Designing a nanobody against an Azovibrio restrictus thioredoxin family protein

The binder covers a surface made mostly of loops on a thioredoxin family protein from Azovibrio restrictus, where exposed aromatic rings lie among charged side chains. Every structure and outcome here is computed, and none has been measured.

Target: MDACSAPPRFRVFCLCAEWCATCREFQPLFERVAARHDQVDFHWVDVETHGDWADALDIETFPTLAVFQDELVLHYGPTYPKELVYVRTLETLLALDAEAARAYVDQDPQRLAWQQAADVEALRGYGRQLAAG

Starting nanobody: QVQLVESGGGLVQAGGSLRLSCAASGISISGASMGWYRQAPGKERELVAGIDLDGSRTYYADSVKGRFTISRDNAKNTVYLQMNSLKPEDTAVYYCAALEEGPIATKYWGQGTQVTVSS

Here is the predicted structure of the unmutated complex.
């Protein structure tokens, strides 16, 4: 299968801190949902201990979710750590094909602004590093 | 309005000690995990020490383990950083942070206090 005909690849980051109790309570849910979507790359990121690139993210709410389809960021912001809310948000995004995802981003000035955000570019770089490994 | 006000910074000789305080208002720290960060010139802000809601977990950067101690006094709504055996490398602006726990956790920052360690 060549890259032009491949289905879009999703990557999900949860940005958290180990010393955050809300994060520790959310992590088992994140992992259970990840196990149900084996075609999606899920990554738990402790922004306090994950190296110099994560220190620049300046995350002020936890948990913060970042959802990518290839290089396109579809969601970047807090996630409510309740199963129904988290799953509904995630699965709505995962249902978007490439054309729908692009339209979804283009329709909202905030989503367009995310595409240029330094935080988002740092996450893209980390995601590319993971894919190369 | 949430405010975190640091105090206790200053100039100290290498090998000396300082105790930083962070007085909180607008929130009760009993509902927050608390942390100290520092930022040296030309460097990114880094977590130095953290303490959770009830004090059962503490976290320290490797560079300060055994020298720094974070503690909390919920009755005074204050968190502390005891800094011993100070080195010139500890020179930085030190920031208090509160992570107010809830359905989502929200981080608040103090204004910072300068610590300068001379050799």

Numbering runs sequentially along each chain, not by an antibody scheme. Each trial changes the best nanobody so far, called the parent.

What does P103L/K107R do? In the binder's CDR3, P103 rests against target Y80, while K107 forms a salt bridge with target E48 and touches E60 and F62.

Prediction: The modelled interface improves, and this becomes the parent. L103 still meets target Y80, and R107 bridges both E48 and E60. Binder W109 also gains a hydrogen bond to target E60, and binder Y59 one to target R24. Arginine's broad charged tip plausibly suits the paired acids, though either change could be responsible.

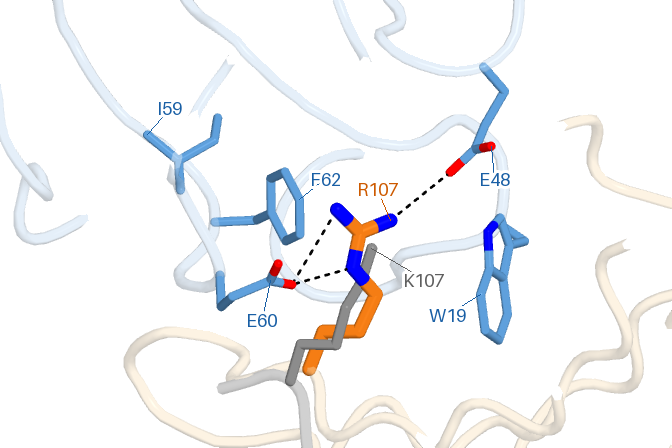
K107R near target E48, E60 and F62, with the old side chain gray, the new one orange and target residues blue. These views use one predicted model apiece and draw its polar contacts as dashes; a bond that most other predictions lack is treated as absent in the text.

How does Y59R/R107F fare? Y59, in CDR2, touches target W19 and hydrogen-bonds to R24; binder R107 pairs with target E48 and E60.

Prediction: It underperforms badly in silico. R59 finds target E18 and D46, and F107 lies against target W19, E60 and F62, but position 107's salt bridges vanish, as does binder W109's hold on target E60. The new contacts apparently cannot replace the old.

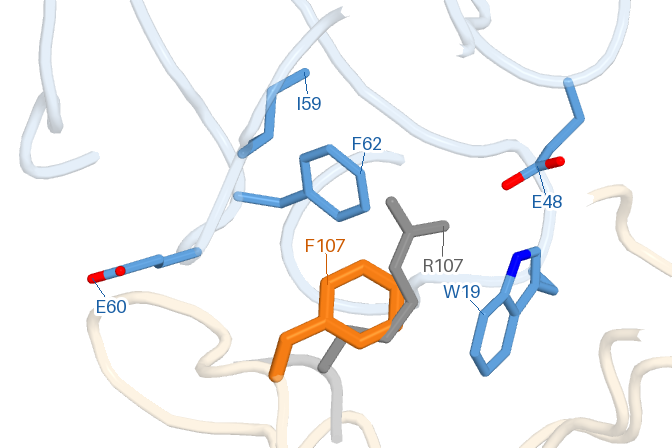
R107F near target W19, E48, E60 and F62.

What about S33A/A105K? S33, in CDR1, touches target W19, and A105, in CDR3, shares a backbone hydrogen bond with target F62.

Prediction: The modelled interface deteriorates sharply, with no reliable placement for the binder. Lysine may crowd the backbone pairing, or the serine hydroxyl may be missed.

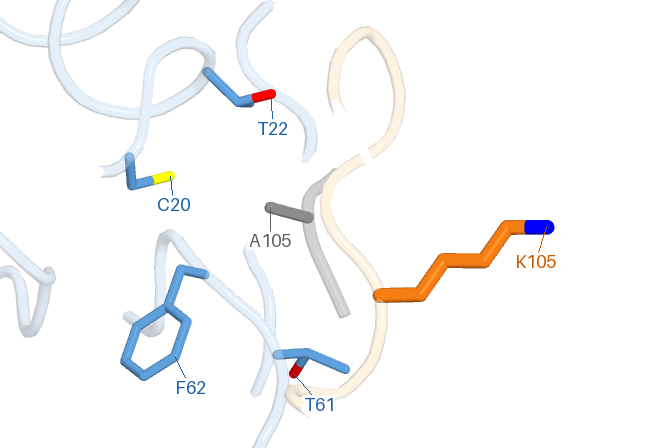
A105K overlaid on the parent's pose, near target T61 and F62.

Does L53P matter? This CDR2 leucine makes no consistent contact with the target.

Prediction: The variant outperforms the parent in silico and replaces it. P53 makes no consistent contact either, while binder A97 gains one with target W19 and binder W109 loses its packing against target E60. The contacts do not explain the gain; proline may steady the loop.

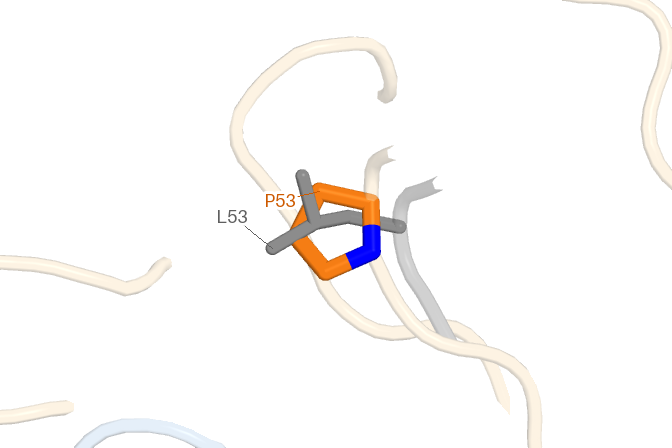
L53P, with no target residue close enough to draw.

What follows from E101D/R107L? E101, in CDR3, hydrogen-bonds to target A21 and T22, including their backbone; binder R107 bridges target E48 and E60.

Prediction: The modelled interface deteriorates greatly. D101 bonds only to target T22, and binder G102 loses its bond there. L107 touches target W19 and E60 without salt bridges. Shorter reach and lost charge may both contribute.

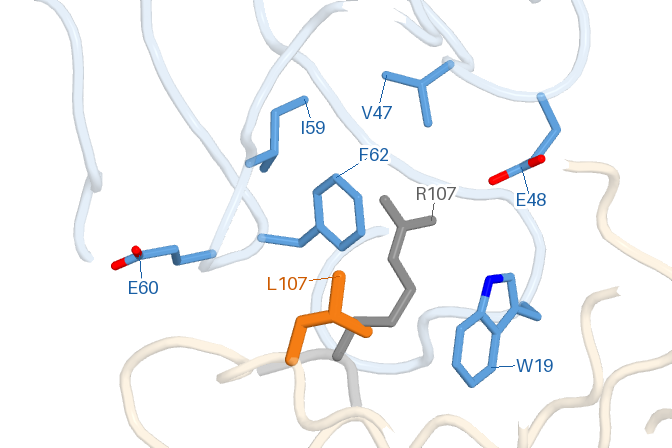
R107L near target W19, E48 and E60.

And S33L/E101D? Binder S33 lies against target W19, and binder E101 reaches the backbone of target A21 and T22.

Prediction: This pair falls far below the parent in silico and finds no dependable pose. Leucine may fit poorly beside the tryptophan, or aspartate may be too short.

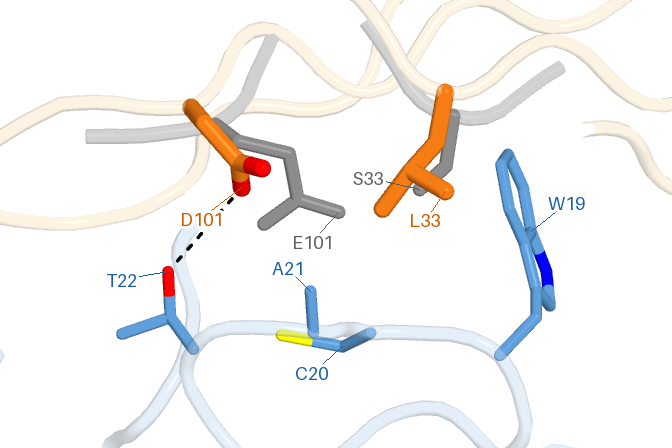
E101D and S33L near target W19, A21 and T22.

What does R57K do? R57, in CDR2, touches target R24 despite their like charges.

Prediction: The modelled interface is essentially unchanged, and the parent stays. K57 loses the packing but remains near the positive charge, suggesting that this packing matters little.

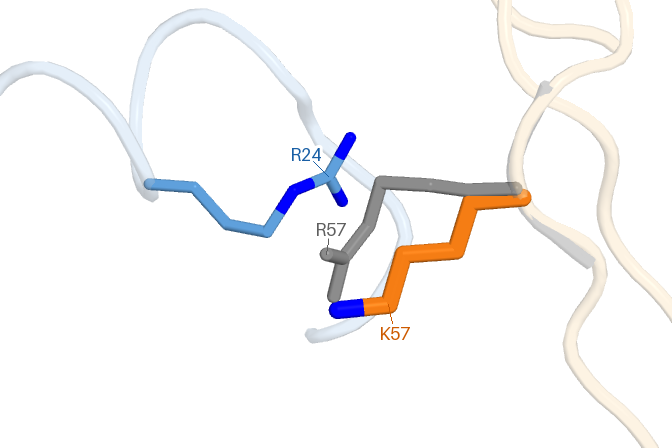
R57K beside target R24.

How does D52T/L103Y fare? Binder D52, in CDR2, forms a salt bridge with target R24, and binder L103 rests on target Y80.

Prediction: It underperforms by a wide margin in silico. T52 only grazes target W19, and Y103 meets target K82 instead of Y80. Binder Y37 loses a hydrogen bond to target W19, and binder A97 its contact there. Losing either the charge pair or the Y80 contact could be the cause.

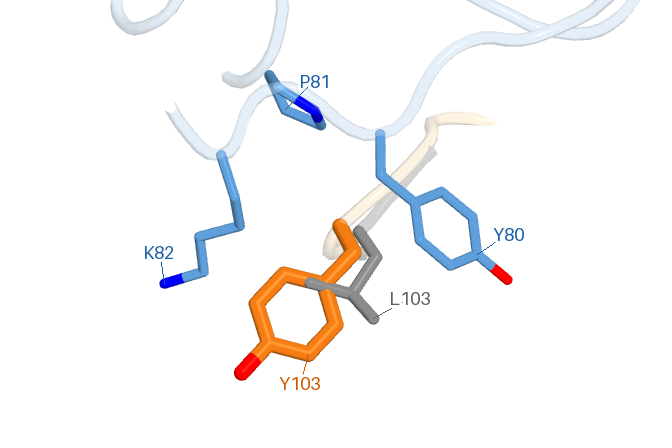
L103Y near target Y80, P81 and K82.

What about S33K/G102A? Binder S33 touches target W19, and the backbone of G102, in CDR3, hydrogen-bonds to target T22.

Prediction: The modelled interface deteriorates severely. K33 bonds to the backbone of target W19 but brings positive charge near target R24, whose salt bridge with binder D52 disappears. A102 hardly reaches target T22. Repulsion may contribute, as may an altered loop shape.

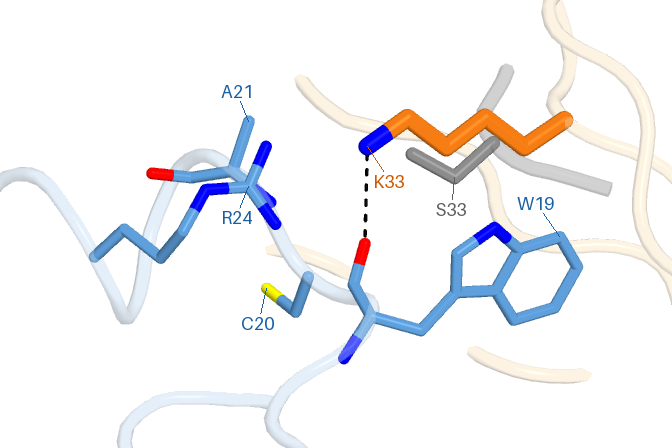
S33K near target W19 and R24.

What happens with S33E/G35S? Both CDR1 residues sit by target W19, S33 against it and G35 just brushing it.

Prediction: The variant heavily underperforms in silico, and its placement is uncertain. Both changes add bulk, which might crowd the tryptophan.

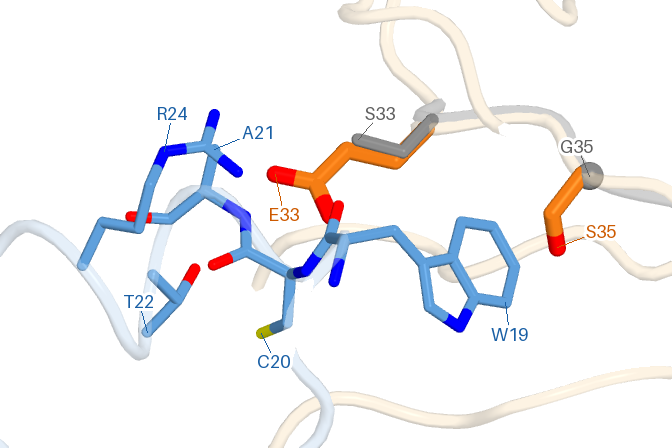
S33E and G35S overlaid on the parent's pose, near target W19 and R24.

What does R57K/R107P do? Binder R57 touches target R24; binder R107 bridges target E48 and E60 and pairs with the E60 backbone.

Prediction: A large deterioration of the modelled interface follows. K57 stays near target R24, while P107 merely touches target E60. Since R57K alone is neutral, proline is the likely cause: it has neither a charge nor a backbone NH to donate.

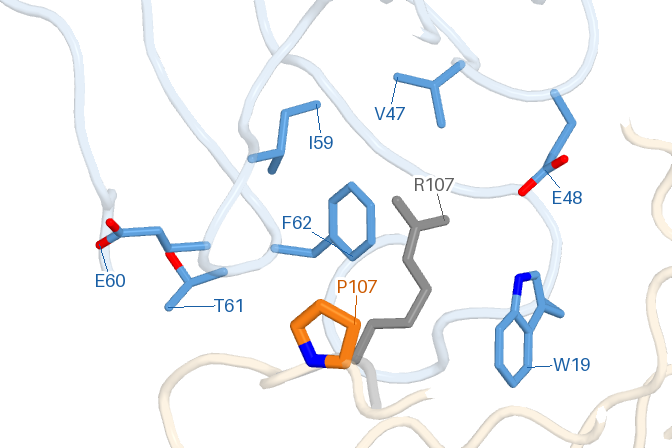
R107P near target E48, E60 and F62.

How about S33L/R107Y? Binder S33 contacts target W19, and binder R107 engages target E48, E60 and F62.

Prediction: In silico it underperforms drastically, without a trustworthy pose. Tyrosine cannot form salt bridges, and leucine may be a poor fit at 33.

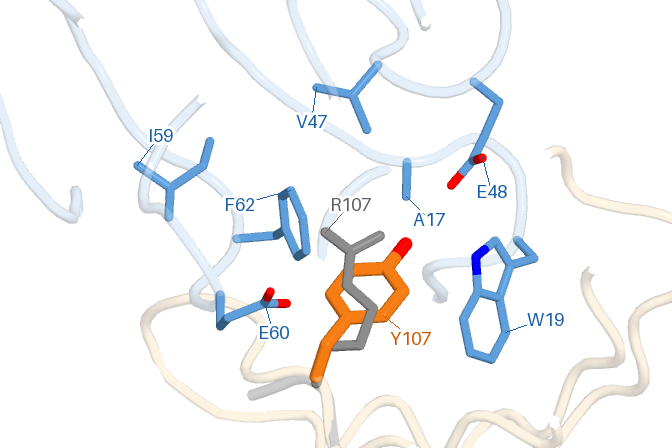
R107Y overlaid on the parent's pose, near target E48, E60 and F62.

What comes of E101Y/I104V? In CDR3, E101 hydrogen-bonds to target A21 and T22, and I104 touches target T61, P78 and Y80.

Prediction: The modelled interface improves, giving a new parent. Y101 keeps a bond to the backbone of target A21 and lies against A21 and T22, while V104 touches only target T61. Binder G102 loses its bond, but binder R107 gains one to the target I59 backbone and binder W109 again nestles against target E60. The loop may seat better, though neither change is tested alone.

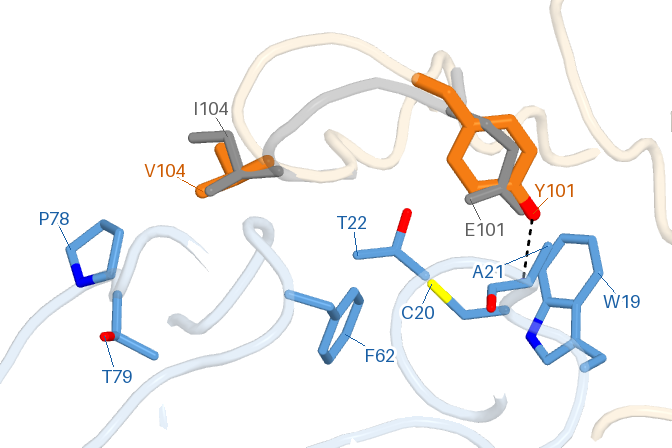
E101Y and I104V near target A21, T22, F62 and P78.

What does A105Y/R107I do? Binder A105 touches target F62 and pairs with its backbone; binder R107 bonds to target E48, I59 and E60.

Prediction: The modelled interface deteriorates steeply, leaving no credible pose. A large ring may obstruct the backbone pairing, and isoleucine cannot pair with the acids.

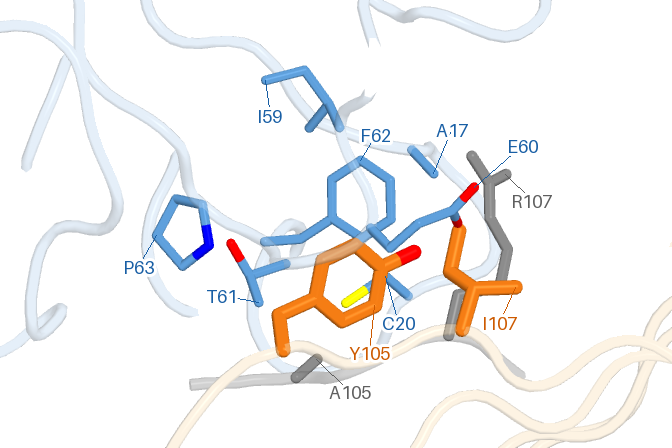
A105Y and R107I overlaid on the parent's pose, near target E60, T61 and F62.

How does R57D/L99W fare? Binder R57 touches target R24, and L99, in CDR3, sits against target W19, C20 and F62.

Prediction: It greatly underperforms in silico, with no settled placement. Aspartate should complement target R24, so an oversized W99 is the more tempting explanation, but that remains untested.

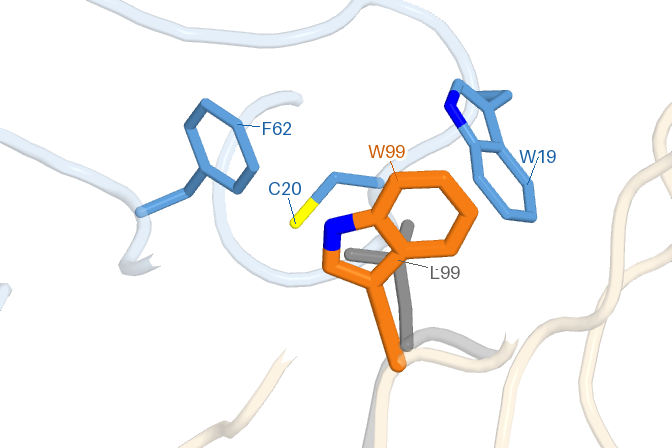
L99W overlaid on the parent's pose, near target W19, C20 and F62.

The best design carries L53P/E101Y/P103L/I104V/K107R. It far outperforms the start in silico, with a confidently predicted interface.

Final nanobody: QVQLVESGGGLVQAGGSLRLSCAASGISISGASMGWYRQAPGKERELVAGIDPDGSRTYYADSVKGRFTISRDNAKNTVYLQMNSLKPEDTAVYYCAALEYGLVATRYWGQGTQVTVSS

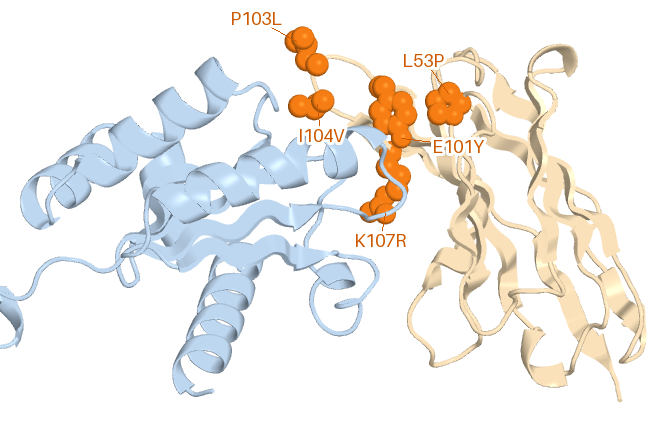
The final complex, target pale blue and binder pale orange, with side chains that differ from the start as orange spheres.

The predictions favor a binder that surrounds target W19 with S33, Y37, L47, A97 and L99, and offers arginine at 107 to target E48 and E60, with W109 alongside. Backbone bonds from binder 105 and 107 to target F62 and E60 complete this core. Around it, they favor binder D52 facing target R24, leucine at 103 against target Y80, and tyrosine at 101 along target A21 and T22, together with valine at 104. Proline at 53 helps without steady contact, and 57 accepts arginine or lysine.

They disfavor uncharged residues at 107, replacing S33, shortening 101 to aspartate, and added bulk at 35, 99, 102 or 105. These warnings all come from paired changes, so blame at any single position remains an inference.